Q: The target is the bacterial large ribosomal subunit protein bL21: MYAVIKTGGKQYRVQEGDTLRVEKLDGNVGDEITISEVLMIGGETPKVGLPFVESASVVARIVEHGRGRKVISFKKRPRGWKKIRGHRQPYTALKIEKIVG

The starting binder is an antibody Fv: VH: DVQLQESGPSLVKPSQTLSLTCSVTGDSIEGGFWSWIRKFPGNRLEYMGFVLDDEITYYNPSLKSRISITRDTSKNQYYLDLNSVTTEDTATYYCANIQTAYWGQGTLVTVSA VL: DIVLTQSPATLSVTPGNSVSLSCRASQSVSSYLHWYQQKSHESPRLLIKYASKLESGIPSRFSGSGSGTDFTLSINSVETEDFGMYFCQQQQSAPFTFGGGTKLEIK

Predicted starting complex, target first:
């Protein structure tokens, strides 16, 4: 059994026990959070929302806040485009503890 | 706005493979549940299956051994292949995302000798 | 598979009158029942999601009710553009299934 969740504008396939990196969330390491934007509960007989499966949620625990791979942004300047700086994307790592379907 | 458009042959001979393409504009198929649905003569609708990504598909058990749904994210297209067709596979075929309720216009496919 | 049985198969109505269309499920679909309209040569159009939630852009003369196994689509004061086919559809459990439809036609 798996779920497809939406958080931070992105979709993630998860199973209980997974650890995944998502867009930075508020909260402290060790906090439990509930993700209610569940697009699908998968398995042999999938349940698909329109857009969300209203009875479903995913319970997760914050295990880490960090910064990921360097991302480069460009800005147009009077002398044309040039690289301005590198940016490391903040993330939150979640441990998926329970899928409530 | 999101648009889905079916394309492919309108006539297929029995025992051949029916192959259809859905072209999606206005949204990326990299994140979504892209489906095929068909409507038989007499207005009966049948959900055929979906593709989420290269590893997650669902196929209606009534079609399991004959159906394949795949995608090509570089073209923003997804595909239906239905093997070993018979005249009973004559239907209007829709591509659709039933999670967002966007449907294509449908394409009639006739299976005839 | 969850069988959806729609009744009546055909419903003749004079414009201005109100009608109700029935959809019965062979087992509970909770509120995961959606209603579509399909006119000739058009793709299905979502009217009601989750049994009773009116889709954006759909006239308020449409409403839905029910949960579990018994569902109703109501049209208050039918207009001429409402004639066509109506399907219920469940997304509670795959394979997702459709009702056989109700044809709404002018009396």
């Amino acid at each position: 059994m798996y779920a497809v969740i939406k958080t931070g504008g992105k979709q993630y396939r998860v199973q209980e026990g997974d650890t995944l990196r998502v867009e930075k969330l508020d909260g402290n390491v060790g906090d439990e959070i509930t993700i209610s934007e569940v697009l699908m509960i998968g398995g042999e007989t999938p349940k698909v929302g329109l857009p969300f499966v209203e009875s479903a949620s995913v319970v997760a625990r914050i295990v880490e806040h960090g910064r990921g791979r360097k991302v480069i942004s460009f800005k147009k300047r009077p002398r044309g485009w040039k690289k301005i700086r590198g940016h490391r994307q903040p993330y939150t790592a979640l441990k998926i503890e329970k899928i409530v379907g | 706005d999101v648009q889905l458009q079916e394309s492919g042959p309108s006539l297929v001979k029995p025992s051949q493979t029916l192959s259809l393409t859905c072209s999606v504009t206005g949204d990326s198929i990299e994140g979504g549940f892209w489906s095929w649905i068909r409507k038989f003569p007499g207005n009966r609708l049948e959900y055929m299956g979906f593709v989420l990504d290269d590893e997650i598909t669902y196929y209606n058990p009534s079609l399991k051994s004959r159906i394949s749904i795949t995608r090509d994210t570089s073209k923003n297209q997804y595909y239906l292949d239905l093997n070993s067709v018979t005249t009973e596979d004559t239907a209007t075929y829709y591509c659709a995302n039933i999670q967002t309720a966007y449907w294509g216009q449908g394409t009639l496919v006739t299976v005839s000798a | 598979d969850i069988v959806l049985t729609q009744s009546p198969a055909t419903l003749s109505v004079t414009p201005g009158n109100s009608v109700s269309l029935s959809c019965r499920a062979s087992q509970s679909v909770s509120s995961y029942l959606h209603w579509y309209q399909q006119k000739s040569h058009e793709s299905p159009r979502l009217l009601i999601k989750y049994a009773s939630k009116l889709e954006s852009g759909i006239p308020s003369r449409f409403s839905g009710s029910g949960s579990g196994t018994d569902f109703t689509l109501s049209i208050n004061s039918v207009e001429t553009e409402d004639f066509g086919m109506y399907f219920c559809q469940q997304q509670q459990s795959a394979p997702f299934t459709f009702g056989g439809g109700t044809k709404l036609e002018i009396k």

Where do they meet?

A: The site spans target strand residues Y2, V4, Q11, R13, L39 and M40, plus a loop from T45 to S55. The heavy chain mainly covers the strands and the light chain the loop, with numbering sequential along each chain. All structures and binding outcomes here are predictions from modelled interfaces, not measurements. Each mutant is compared with the baseline, the best design so far.

Q: Heavy-chain I98, in CDR-H3, only grazes target L50. What does I98L do?

A: Predicted affinity rises, and this mutant becomes the baseline. Leucine makes only light contact with target G49 and L50, so the contacts hardly explain the gain.

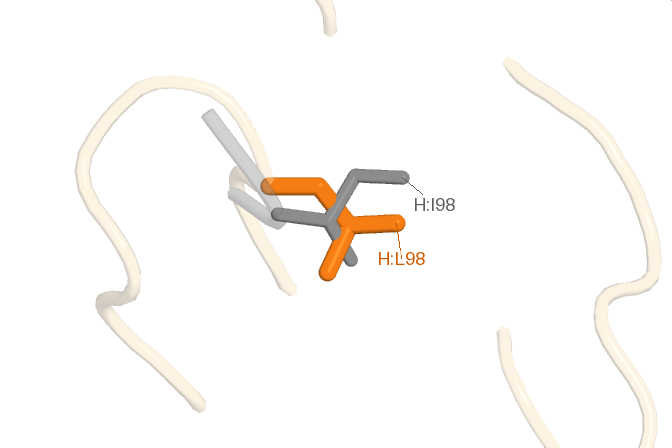
Heavy-chain I98L, with the old side chain gray and the new one orange; target residues, blue in close-ups, are too distant to appear here. Here and below, any dashes link polar atoms that lie close in one sampled model; a bond that most other predictions lack is treated as absent in the text.

Q: And heavy-chain L98V, replacing that lightly touching leucine?

A: The modelled interaction gets weaker, so leucine stays. Valine only skims target L50, and light-chain Q91 loses hydrogen bonds to the backbone of target V48 and G49. Valine and isoleucine both branch near the backbone, which may suit this position less well.

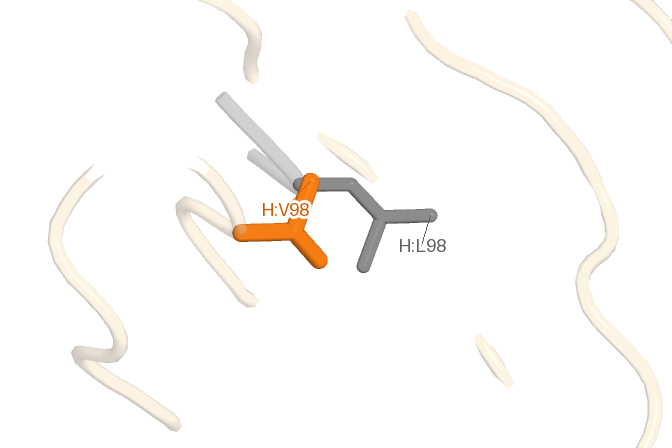
Heavy-chain L98V, with no target residue near enough to draw.

Q: In the baseline, heavy-chain Q99 rests against target V48. What about Q99N?

A: The mutant is predicted to bind more tightly and becomes the baseline. Asparagine hydrogen-bonds to the backbone of target L39, G49 and P51. Its shorter reach probably places the amide where those backbone groups can use it.

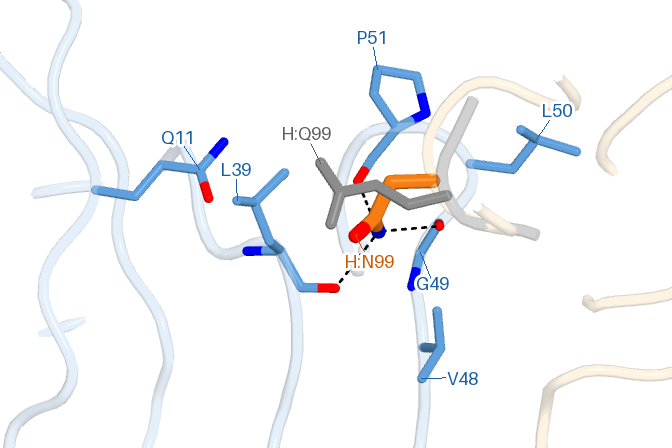
Heavy-chain Q99N with target Q11, L39, V48, G49, L50 and P51.

Q: Heavy-chain G31N/N99R changes that asparagine and a glycine that brushes target Q11. What happens?

A: Predicted affinity falls sharply, and the baseline stands. Heavy-chain N31 still only brushes Q11, while heavy-chain R99 lies against target L39, V48 and P51 without the backbone hydrogen bonds. Losing them is a likely cause, though the substitutions cannot be separated.

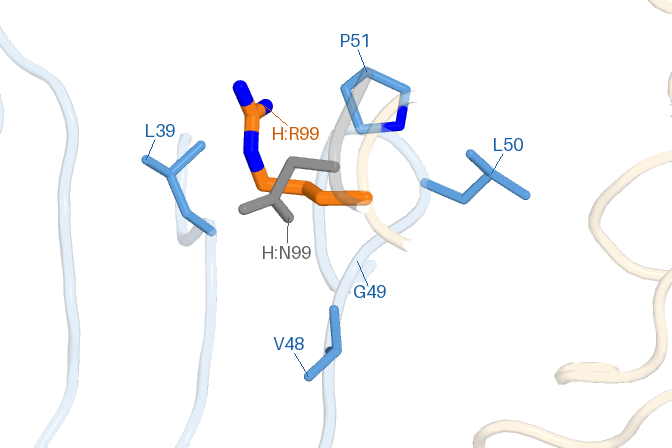
Heavy-chain N99R with target L39, V48, G49, L50 and P51.

Q: Light-chain A94, in CDR-L3, touches target T45 and P46 and shares a backbone hydrogen bond with P46. How does A94L fare?

A: The predicted effect is strongly negative, so alanine remains. Leucine still touches P46, but the hydrogen bond and the T45 contact disappear. Its bulk probably holds the backbones apart.

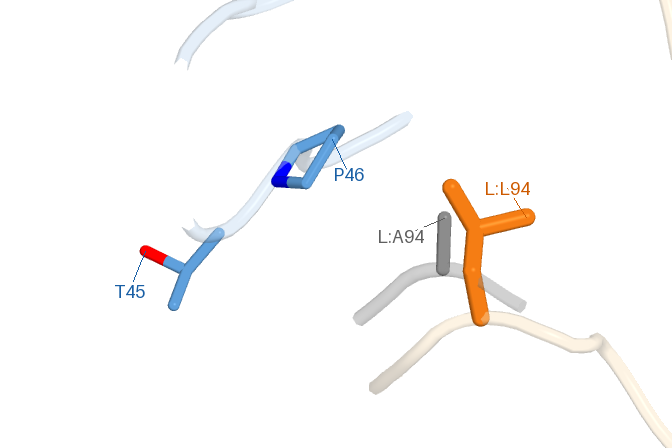
Light-chain A94L with target T45 and P46.

Q: Light-chain F96 sits against target P46 and V48. What follows from F96W?

A: This mutant is predicted to bind more weakly and is set aside. Tryptophan keeps V48 but loses P46, as does heavy-chain Y58. The larger ring may shift the target loop.

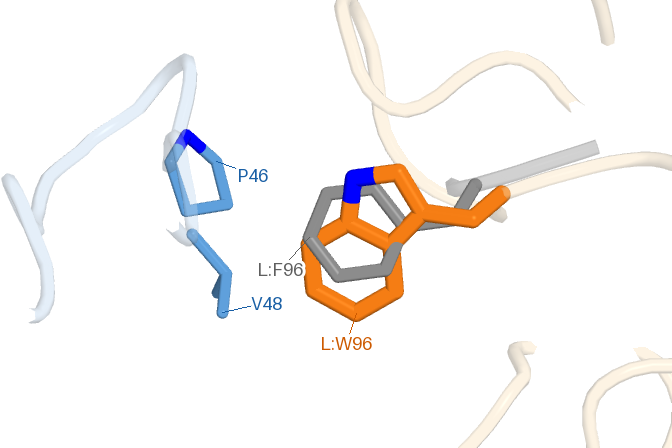
Light-chain F96W with target P46 and V48.

Q: Heavy-chain L52 contacts target Y2, V4 and R13, and light-chain S31 grazes target E54. What about heavy-chain L52Y/light-chain S31D?

A: The modelled interaction gets stronger, and both enter the baseline. The tyrosine keeps V4 and hydrogen-bonds to target Q11, while the aspartate puts a like charge near E54. Tyrosine seems the likelier contributor, but neither substitution is tested alone.

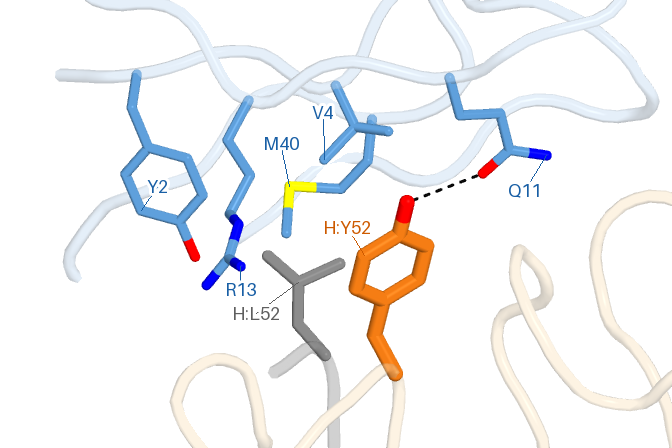
Heavy-chain L52Y with target Y2, V4, Q11, R13 and M40.

Q: Heavy-chain Y52S/light-chain H34I replaces that tyrosine and a histidine lying against target L50. What results?

A: The predicted effect is heavily negative, and neither is kept. The complex has no reliable modelled arrangement, so the new contacts are unknown. Serine may be too short to span target V4 and Q11, but either substitution could be responsible.

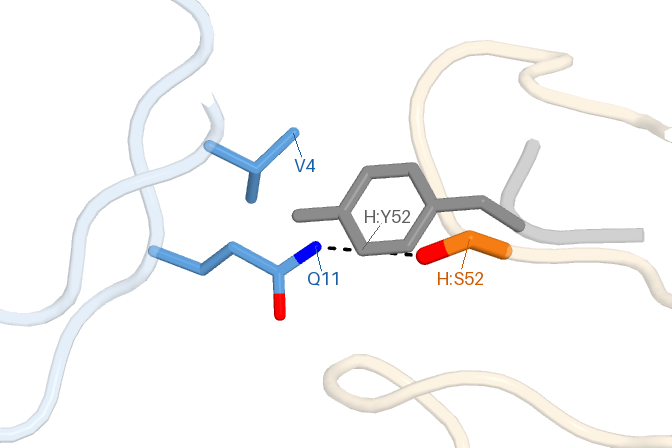
Heavy-chain Y52S with target V4 and Q11.

Q: Heavy-chain E55 forms a salt bridge with target R13. What does E55R do?

A: Predicted affinity is essentially unchanged, and glutamate stays. The new arginine sits near R13 despite their shared charge, suggesting that the salt bridge contributes little.

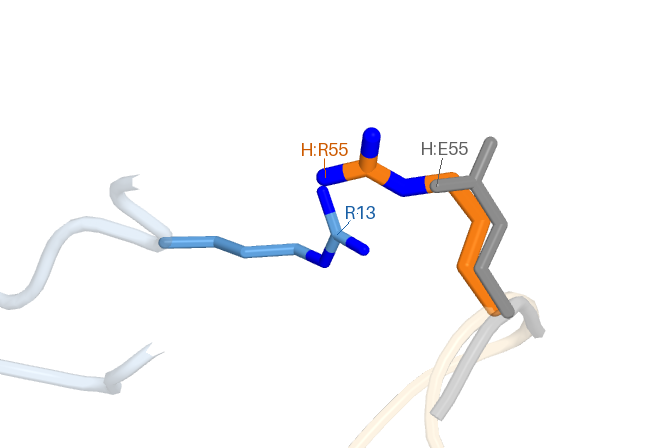
Heavy-chain E55R with target R13.

Q: Heavy-chain I56 touches target Y2 and R13. Light-chain Y50 touches target L50 and E54 and hydrogen-bonds to the backbone of target L50 and F52. How about heavy-chain I56L/light-chain Y50L?

A: Predicted affinity falls, so the baseline holds. The heavy-chain leucine keeps its neighbours and adds target M40, but the light-chain leucine retains only E54. The missing tyrosine hydrogen bonds are a plausible cause, though not an isolated one.

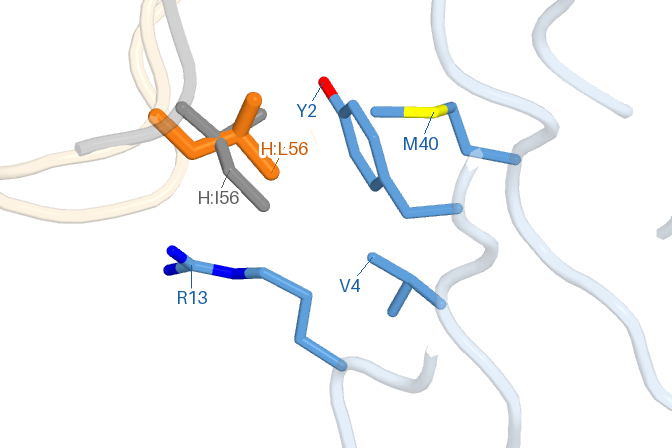
Heavy-chain I56L with target Y2, V4, R13 and M40.

Q: Heavy-chain E55Y/light-chain Q91W changes the partner of target R13 and a glutamine hydrogen-bonded to the backbone of target V48. What happens?

A: The modelled interaction gets much weaker, and both are dropped. The tyrosine finds no lasting contact. The tryptophan lies along target V48, G49 and L50 without the hydrogen bond, and heavy-chain N99 and light-chain A94 lose their bonds to target L39 and P46, respectively. Since heavy-chain position 55 tolerates arginine, crowding by tryptophan is the stronger suspect.

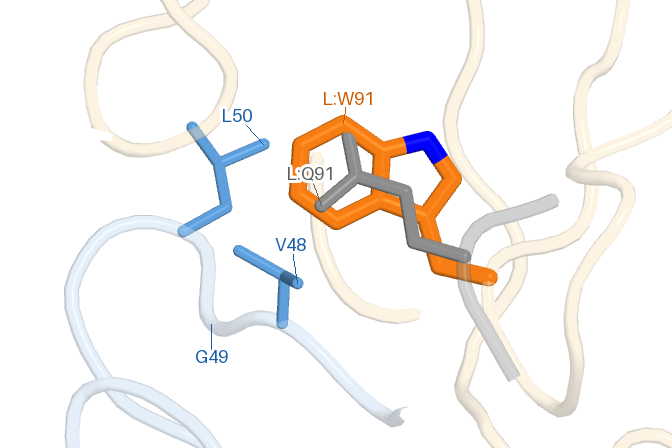
Light-chain Q91W with target V48, G49 and L50.

Q: What about light-chain K49L/Q91I, changing the same glutamine and a framework lysine that leans on target L50?

A: It is predicted to bind more weakly and is not retained. The leucine maintains the lysine's contact, but the isoleucine only skims target K47 and V48. This again suggests a need for glutamine's amide, although both substitutions could contribute.

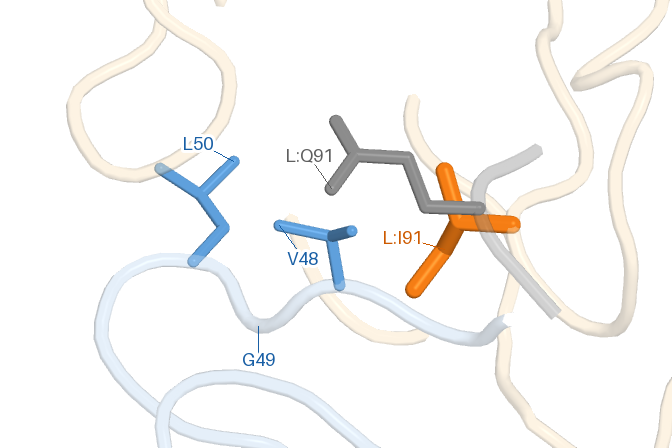
Light-chain Q91I with target V48, G49 and L50.

Q: Light-chain K49Y/A94G replaces that lysine and the alanine beside target T45 and P46. What is the effect?

A: The predicted effect is about neutral, leaving the baseline in place. Tyrosine still meets target L50, and glycine preserves the backbone hydrogen bond to P46. Alongside the leucine result, this suggests that smallness matters at light-chain position 94.

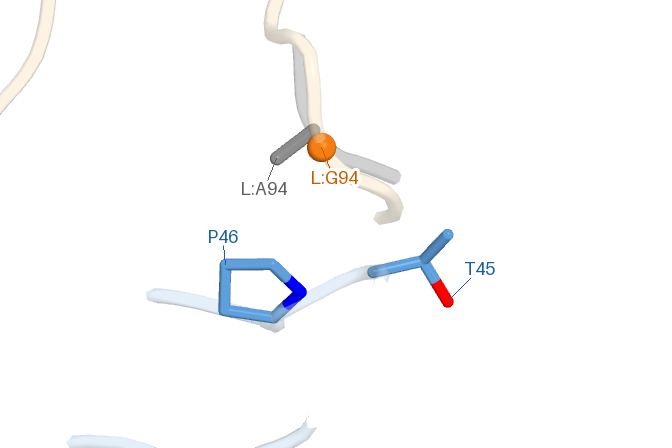
Light-chain A94G with target T45 and P46.

Q: Heavy-chain T100 just reaches target L50. What does T100I change?

A: The modelled interaction stays about as strong, and threonine remains. Isoleucine is equally peripheral, so its extra hydrophobic surface probably goes unused.

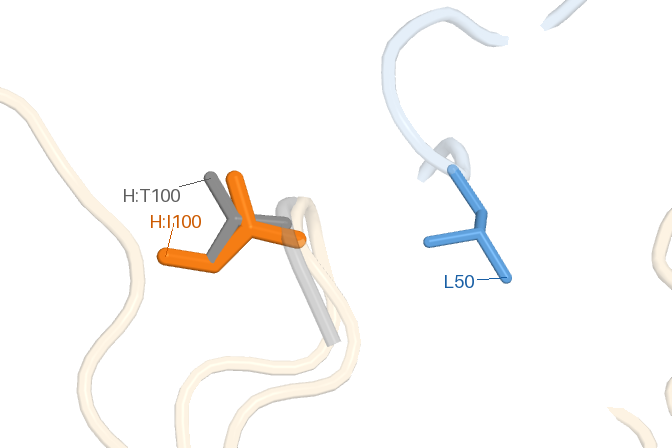
Heavy-chain T100I with target L50.

Q: Light-chain Y32 contacts target V53 and S55, hydrogen-bonding to the serine's side chain and backbone, while light-chain Q92 grazes target P46 and K47. How does light-chain Y32Q/Q92Y fare?

A: Predicted affinity rises, making this the baseline. The glutamine keeps a hydrogen bond to S55, and the new tyrosine lies against K47, perhaps along its hydrocarbon stretch. Light-chain Q91 gains bonds to the backbone of target V48 and G49, but these also appear in neutral mutants. Neither substitution can take sole credit.

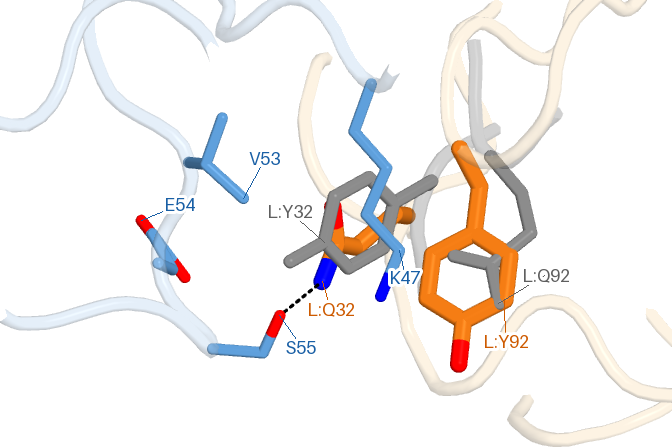
Light-chain Y32Q/Q92Y with target K47, V53, E54 and S55.

Q: Which design is best overall?

A: The one carrying heavy-chain L52Y/I98L/Q99N and light-chain S31D/Y32Q/Q92Y. It has a confidently modelled interface and is predicted to bind far more tightly than the start.

Its sequence is: VH: DVQLQESGPSLVKPSQTLSLTCSVTGDSIEGGFWSWIRKFPGNRLEYMGFVYDDEITYYNPSLKSRISITRDTSKNQYYLDLNSVTTEDTATYYCANLNTAYWGQGTLVTVSA VL: DIVLTQSPATLSVTPGNSVSLSCRASQSVSDQLHWYQQKSHESPRLLIKYASKLESGIPSRFSGSGSGTDFTLSINSVETEDFGMYFCQQQYSAPFTFGGGTKLEIK

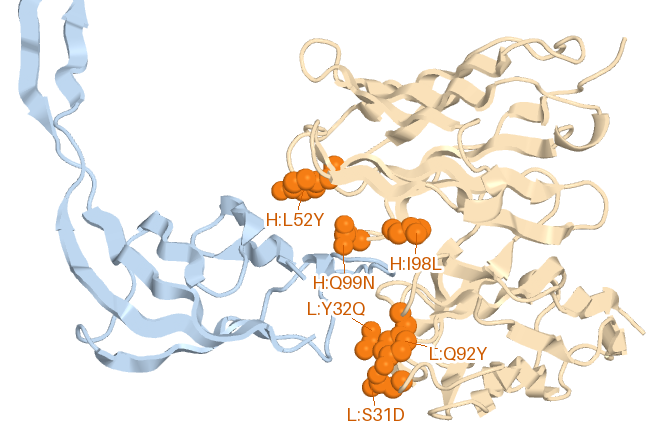
The final complex, with the target pale blue, the binder pale orange and side chains that differ from the start as orange spheres.

Q: What does this target want from a binder?

A: The predictions favor hydrogen bonds to the target's backbone, especially along its loop. Asparagine at heavy-chain 99 has the most direct support, reaching target L39, G49 and P51. Paired substitutions also point to light-chain Q91 for target V48 and G49, and light-chain Y50 for target L50 and F52.

Around those bonds, they favor closely fitting side chains: leucine at heavy-chain 98, phenylalanine at light-chain 96 and a small residue at light-chain 94. Tyrosines at heavy-chain 52, against target V4 and Q11, and light-chain 92, against target K47, look useful, though each arrives with another substitution. Charge at heavy-chain 55 seems to matter little.

The predictions argue against extra bulk beside target P46 and V48, and against exchanging the polar groups that bond to the target's backbone for hydrophobic contact alone.